# Refining a minibinder against a U2A'/phosphoprotein 32 family domain

The starting design was a 91-residue minibinder aimed at a U2A'/phosphoprotein 32 family A C-terminal domain-containing protein from Opisthokonta. All structures and binding effects described here were computed, and none was measured.

Target sequence: MLESLEGIEENPKLRVLDISNNKVSSLKGLGGLKELEEVWASYNLIADFGDVEKELKDKENLNTVYFEGNPLQLRGPALYRNKVRLALPQVKQIDATFVRV

Starting binder sequence: MRFRRLEGGIIVVEEVDPNGRSYLFVAKVPEEHQDEVEELVEEFREKFDELKEKVQEEEDPERRKELEEEYEELRAEFREKFYDLAMRLNQ

In silico complex, binder last:
Amino acid sequence: MLESLEGIEENPKLRVLDISNNKVSSLKGLGGLKELEEVWASYNLIADFGDVEKELKDKENLNTVYFEGNPLQLRGPALYRNKVRLALPQVKQIDATFVRV
Amino acid sequence: MRFRRLEGGIIVVEEVDPNGRSYLFVAKVPEEHQDEVEELVEEFREKFDELKEKVQEEEDPERRKELEEEYEELRAEFREKFYDLAMRLNQ
Repeated sequence: MLESLEGIEENPKLRVLDISNNKVSSLKGLGGLKELEEVWASYNLIADFGDVEKELKDKENLNTVYFEGNPLQLRGPALYRNKVRLALPQVKQIDATFVRV
Repeated sequence: MRFRRLEGGIIVVEEVDPNGRSYLFVAKVPEEHQDEVEELVEEFREKFDELKEKVQEEEDPERRKELEEEYEELRAEFREKFYDLAMRLNQ
């Protein structure tokens, strides 16, 4: 099963990563993607908000993330959006819903 | 439009729009079924290439914006079909 994203993209100008409907459990491997604006990762196996923060917080242009259907959301739906906002304060949209300012 | 086969049944498709904005689509598909996904990608590659040329040749800003919206709709159609196919092939 795919557990990491290492080696899937070497283009440092990648802006949109769509890995929806996979079995990804780790966001490791995105370190070189400094221009990343959107991560579409719905329906995967991402469970660790620390991994999300560690791998994506430094993406200054990141404005949109989709994590719906991951253990992140399914195991704690009431706090999910707030935890994503805390991990990724730069993000303006979580799933189909904009973040309130 | 670039189709890549990686270890573990991973397919990676990279699409670059007329303005140089890159999109990466990733799915896992059993190796025996990856040719079906490649056929879909090749069908859409022709459509993307034709429409990209039209966008790049258009000099009227309003007309170009309309063509760019059509390009975005084509990408959305590809994305839907790509993931639907990948899901069916994993059953």

The binder's third strand lay alongside a target strand, with Ser22, Leu24 and Val26 forming backbone hydrogen bonds along target Arg15 to Asp18. Binder Leu6, Ile10 and Leu24 met a hydrophobic patch made of target Leu2, Ile8, Leu14 and Leu17. From the second helix, binder Arg79 and Tyr83 reached target Asp18 and Ser20, while binder Arg21 formed salt bridges with target Glu37 and Glu38.

Each step altered the binder and was compared with the reference, the best design up to that point.

## Step 1: Positions 4, 6, 28 and 79

Changing arginine 4 to phenylalanine, leucine 6 to phenylalanine, lysine 28 to methionine and arginine 79 to leucine was predicted to impair binding. The original residues had contacted target Ile8, Met1, Asp18, Ser20 and Trp40. The variant could not be placed reliably on the target, and no single substitution could be blamed. All were dropped.

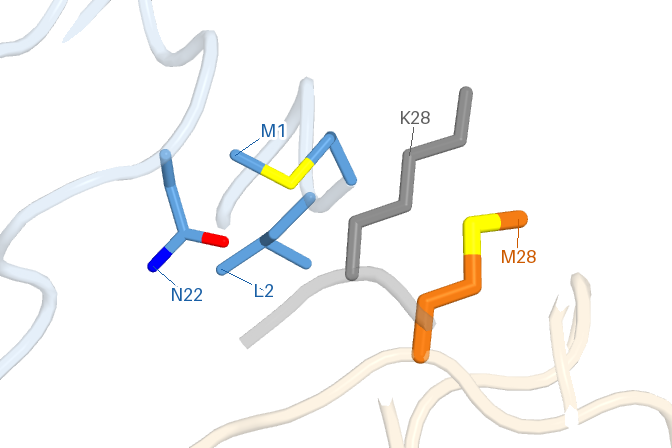
Lysine 28 to methionine near target Met1, Leu2 and Asn22, with the old side chain gray, the new one orange and target residues blue. Each close-up shows one of several predicted models, with close polar atoms joined by dashes; some don't hold up in repeat predictions, and the text doesn't count them.

## Step 2: Position 79

Arginine 79 to glutamine, on its own, was predicted to be deleterious and was rejected. Arginine had formed a salt bridge with target Asp18, hydrogen-bonded to Ser20 and rested against Trp40. The glutamine variant gave no dependable binding geometry, perhaps because a shorter, neutral side chain could not replace that ion pair.

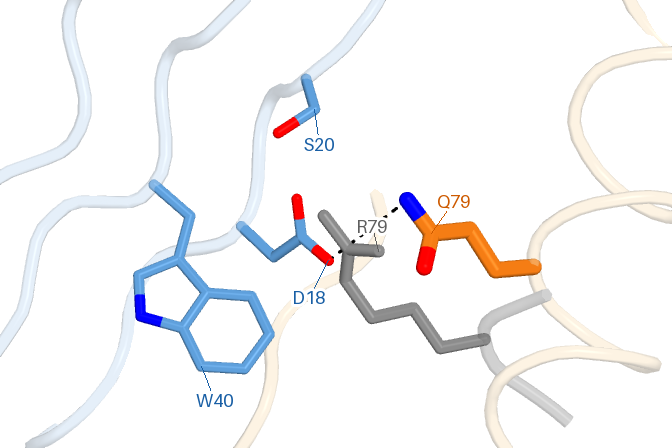
Arginine 79 to glutamine beside target Asp18, Ser20 and Trp40.

## Step 3: Position 25

Phenylalanine 25 to leucine was predicted to improve binding and became the reference. Both side chains touched target Asp18 from the third strand, and binder Arg79 lost its packing against that aspartate but kept the salt bridge. The contacts did not explain the gain.

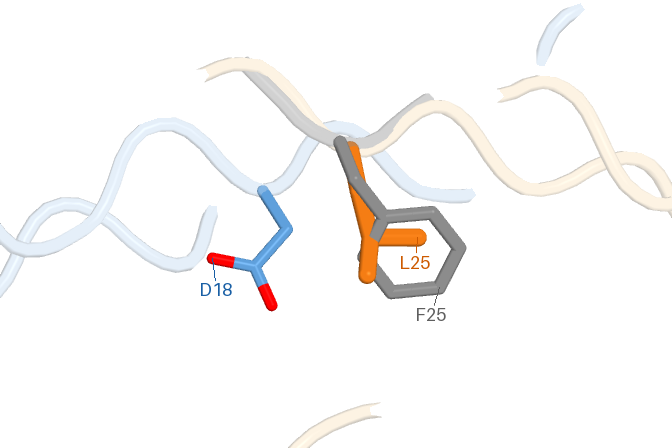
Phenylalanine 25 to leucine next to target Asp18.

## Step 4: Position 22

With serine 22 changed to glycine, the design scored below the reference and was set aside. Serine had touched target Leu14 and hydrogen-bonded through its side chain to the backbone of Lys13 and Arg15. Glycine offered only backbone bonds, and its flexibility may also have loosened the strand.

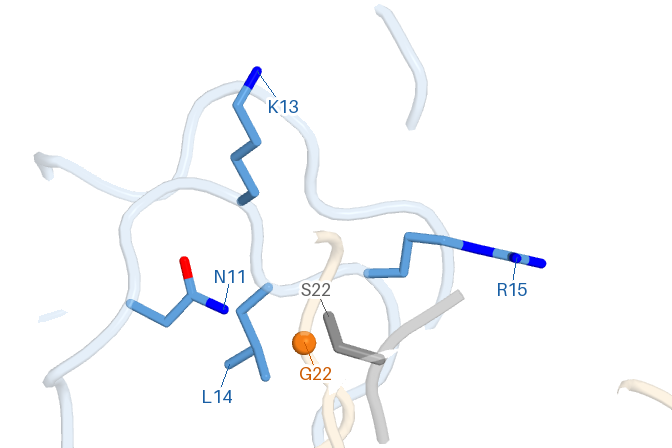
Serine 22 to glycine near target Lys13, Leu14 and Arg15.

## Step 5: Position 22

Serine 22 to alanine was predicted to be harmful, so serine stayed. Alanine preserved the strand pairing and the contact with target Leu14, but its methyl group probably offered too little in exchange for the hydroxyl's hydrogen bonds.

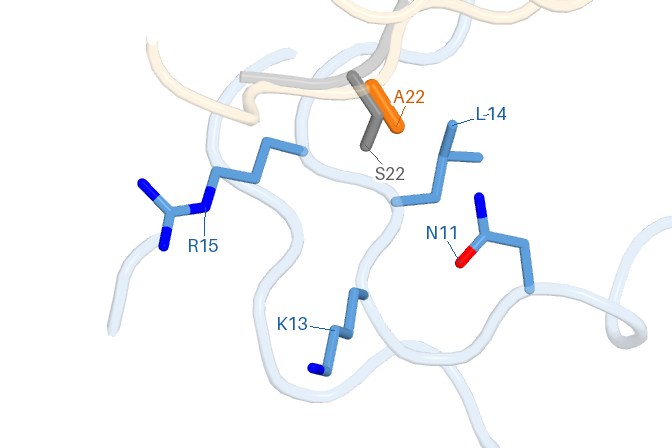
Serine 22 to alanine near target Lys13, Leu14 and Arg15.

## Step 6: Position 79

Arginine 79 to glutamate was predicted to be severely damaging and was discarded. No trustworthy complex emerged. In place of the salt bridge, the substitution would have set a negative charge beside target Asp18, where repulsion was likely.

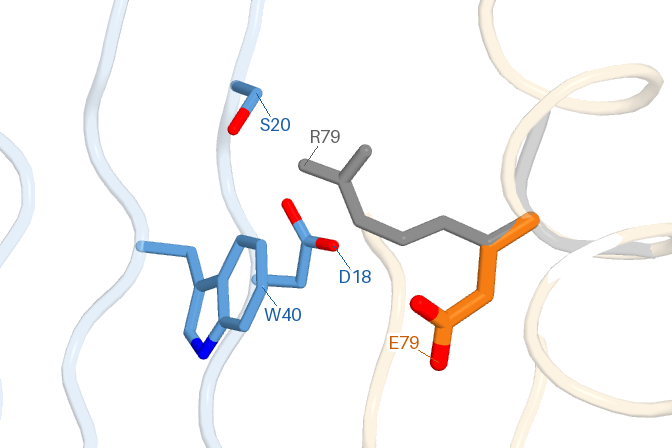
Arginine 79 to glutamate, overlaid on the reference pose, with target Asp18, Ser20 and Trp40.

## Step 7: Position 83

Tyrosine 83 to phenylalanine was predicted to be beneficial and was carried forward. The ring still lay against target Asp18 and Ser20, although the hydrogen bonds to Asp18 disappeared. A partly buried hydroxyl must shed water, and those bonds may not have repaid the cost.

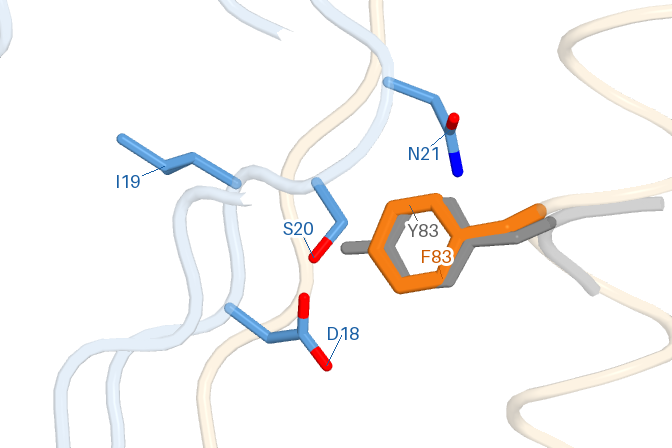
Tyrosine 83 to phenylalanine near target Asp18, Ile19 and Ser20.

## Step 8: Position 24

Leucine 24 to glutamine was predicted to impair binding, and the reference stood. Leucine had touched target Ile8, Leu14 and Leu17, whereas glutamine kept only Leu14 and the backbone pairing. In this background, the thinner hydrophobic contact may have been responsible.

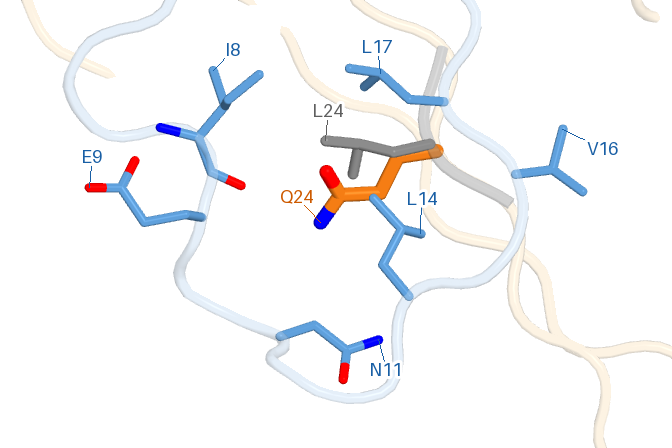
Leucine 24 to glutamine among target Ile8, Leu14 and Leu17.

## Step 9: Positions 2, 23, 24 and 28

Together, arginine 2 to glutamate, tyrosine 23 to leucine, leucine 24 to isoleucine and lysine 28 to aspartate were predicted to be highly deleterious. The old residues had grazed target Glu10 and contacted Val16, the hydrophobic patch and Met1, respectively. The variant's placement was too uncertain to interpret, though adding negative charge near an acidic target surface was one possible cause. None was kept.

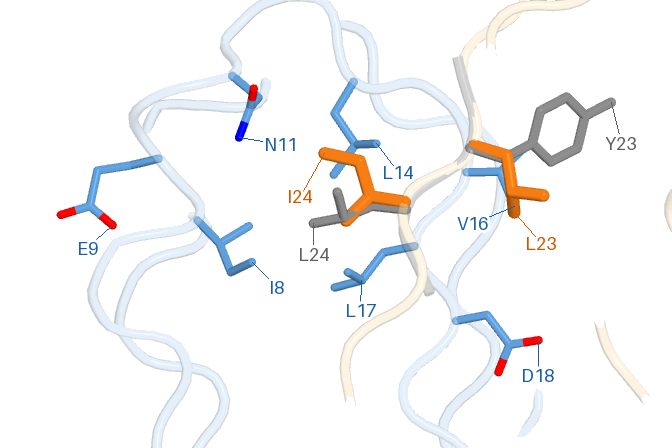
Leucine 24 to isoleucine and tyrosine 23 to leucine near target Ile8, Leu14, Val16 and Leu17.

## Step 10: Position 26

Valine 26 to isoleucine scored far below the reference and was not adopted. The larger side chain kept the contact with target Ile19 and added Leu2, Ile8 and Leu17, while the backbone bonds held. Nothing in these contacts accounted for the drop, a reminder that touching more of the target need not mean fitting it better.

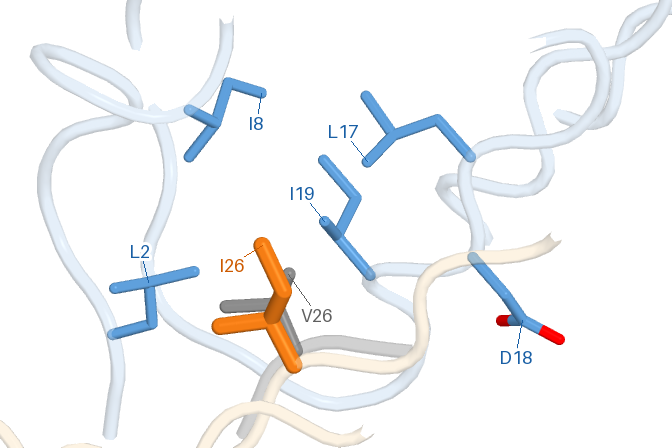
Valine 26 to isoleucine among target Leu2, Ile8, Leu17 and Ile19.

## Step 11: Position 10

On the second strand, isoleucine 10 to aspartate was predicted to be harmful, so isoleucine remained. Both residues touched target Leu2, but a short carboxylate is difficult to keep hydrated against a hydrophobic surface, which may explain the loss.

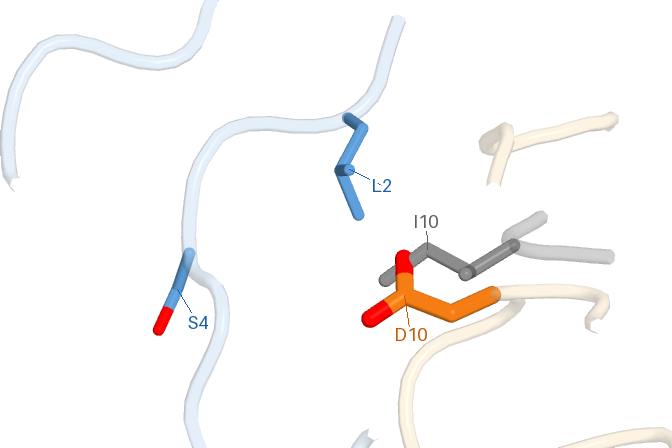
Isoleucine 10 to aspartate near target Leu2 and Ser4.

## Step 12: Position 79

Arginine 79 to valine was predicted to impair binding greatly and was rejected. Valine only brushed target Asp18, giving up the salt bridge, the hydrogen bond to Ser20 and the contact with Trp40. The site appeared to need both reach and positive charge.

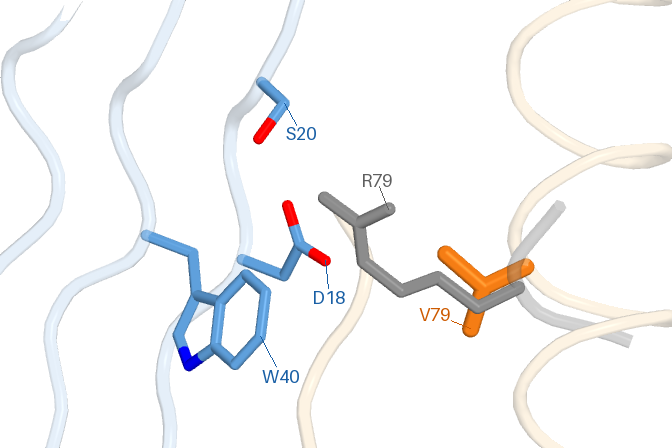
Alongside target Asp18, Ser20 and Trp40, arginine 79 to valine.

## Step 13: Position 27

Alanine 27 to serine was predicted to be advantageous, giving a new reference. Alanine had scarcely reached target Asn22, whereas serine hydrogen-bonded to it, plausibly securing this end of the third strand. Binder Arg79, Phe83 and Asn90 also gained contacts with target Asp18, Ile19 and Met1, respectively.

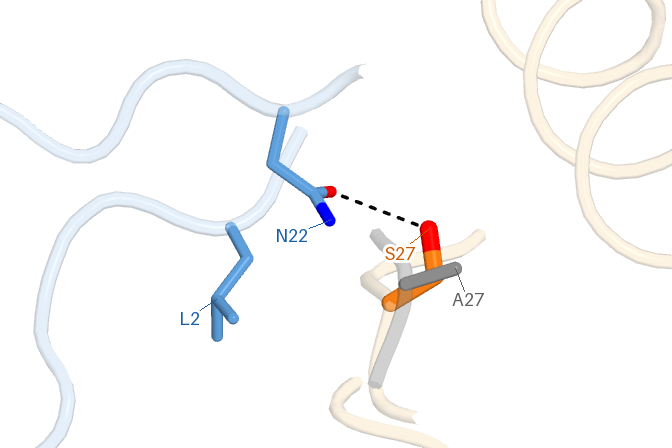
Alanine 27 to serine near target Leu2 and Asn22.

## Step 14: Positions 24, 25, 28 and 83

A variant combining leucine 24 to phenylalanine, leucine 25 to valine, lysine 28 to serine and phenylalanine 83 to glutamine scored far below the reference and was abandoned. Phe24 still met the hydrophobic patch, and Val25 remained marginal to target Asp18. Ser28 hydrogen-bonded to target Met1 but lost Leu2, Gln83 made only faint contact with Asp18 and Ser20, and the bond from binder Ser27 to target Asn22 vanished. Any of these changes could have contributed.

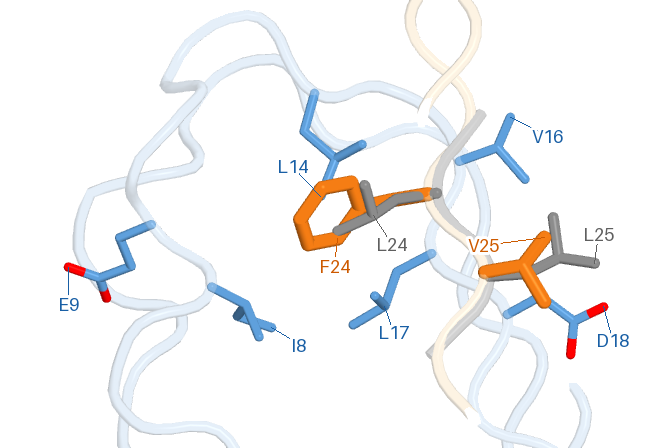
Leucine 24 to phenylalanine and leucine 25 to valine near target Ile8, Leu14, Leu17 and Asp18.

## Step 15: Position 4

Arginine 4 to lysine was predicted to be neutral, leaving the reference unchanged. By this stage, neither side chain made lasting contact with the target from this first-strand position, and the charge was conserved.

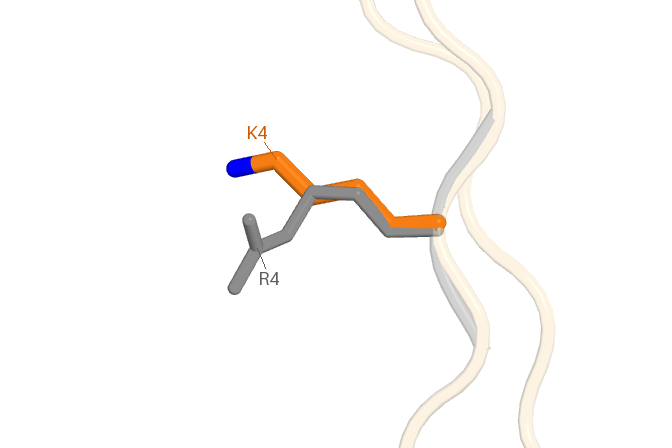
Arginine 4 to lysine, with no target residue close enough to draw.

## Step 16: Positions 4, 22, 24 and 26

Arginine 4 to lysine, serine 22 to isoleucine, leucine 24 to glutamine and valine 26 to isoleucine were jointly predicted to improve binding, and all entered the reference. Lys4 stayed clear of the target. Ile22 traded serine's side-chain hydrogen bonds for packing against target Lys13, while retaining Leu14. Gln24 let go of target Glu9 and Leu17, and Ile26 picked up Leu17 but lost Ile19. The strand pairing persisted.

Gln24 and Ile26 had each been predicted to be harmful alone, in an earlier background. Perhaps Ile26 filled space that Leu24 had vacated, but no variant isolated that pair, and Ile22 or the previously adopted Ser27 may have mattered too.

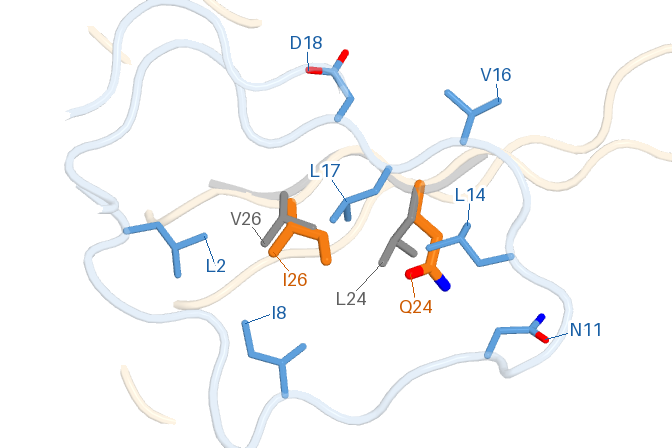
Valine 26 to isoleucine and leucine 24 to glutamine near target Leu2, Ile8, Leu14 and Leu17.

## Step 17: Positions 34, 59, 72 and 87

The combination of glutamine 34 to valine, glutamate 59 to arginine, glutamate 72 to aspartate and methionine 87 to isoleucine was predicted to be helpful and became the reference. Of these, only Ile87 touched the target, at Asn21, which methionine no longer reached consistently. Binder Lys28 and Asn90 gained hydrogen bonds to the backbone of target Met1, while binder Tyr23 lost its hold on target Asp18. The distant substitutions might have acted through folding or overall charge, so the credit could not be assigned.

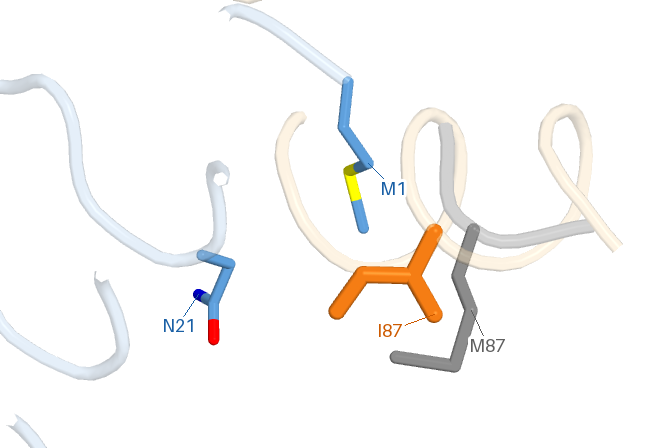
Methionine 87 to isoleucine near target Met1 and Asn21.

## Step 18: Position 10

Isoleucine 10 to lysine was predicted to be tolerated but brought no clear gain, and was not retained. Lysine touched target Leu2 and lost Ile8. Unlike aspartate, it has a long aliphatic stem that could cover the leucine while leaving its charge in water.

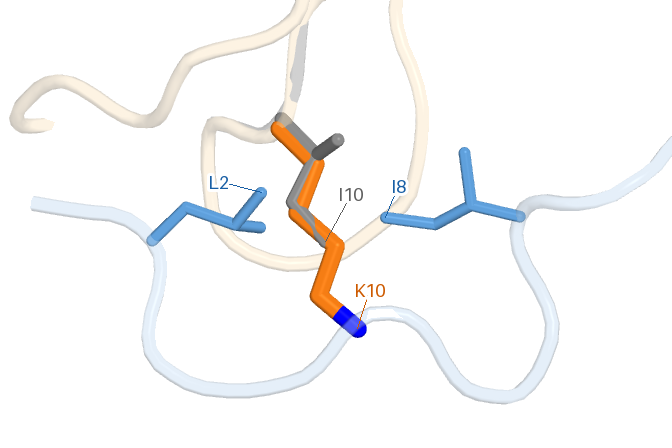
Isoleucine 10 to lysine near target Leu2 and Ile8.

## Step 19: Position 4

Lysine 4 to phenylalanine was predicted to be harmless, with no real advantage, so lysine stayed. It had only skimmed target Glu10, and phenylalanine found no consistent partner, suggesting that this position contributed little.

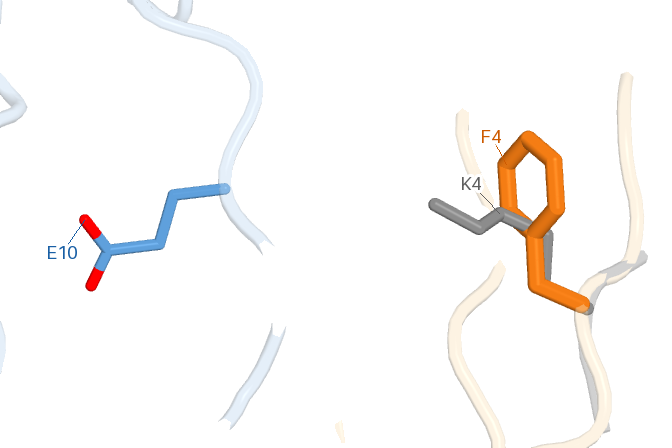
Lysine 4 to phenylalanine near target Glu10.

## The final design

The best design came from step 17. It scored far above the starting design, and its interface was predicted with confidence.

Final binder sequence: MRFKRLEGGIIVVEEVDPNGRIYQLISKVPEEHVDEVEELVEEFREKFDELKEKVQEERDPERRKELEEEYDELRAEFREKFFDLAIRLNQ

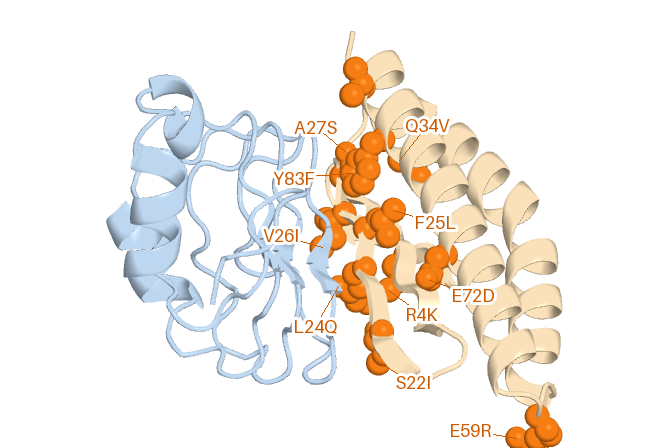
The final complex, with the target pale blue, the binder pale orange and side chains that differ from the start shown as orange spheres.

## What this target wants from a binder

The predictions favored a binder strand paired with target Arg15 to Asp18 through the backbone of positions 22, 24 and 26, with its side chains covering the adjacent hydrophobic patch. Ile22, Gln24 and Ile26 did well as a group, although the last two fared poorly alone. Further along, the models preferred serine at 27 to bond with target Asn22, and leucine over phenylalanine at 25. Binder Lys28 and Asn90 held target Met1, and binder Arg21 paired with target Glu37 and Glu38, though their individual contributions went untested.

On the helix, the clearest preference was for arginine at 79, spanning target Asp18, Ser20 and Trp40, with phenylalanine nearby at 83. Position 10 suited an aliphatic surface against target Leu2, while position 4 was permissive. The predictions argued against shorter neutral or acidic residues at 79, glycine or alanine at 22, and aspartate at 10.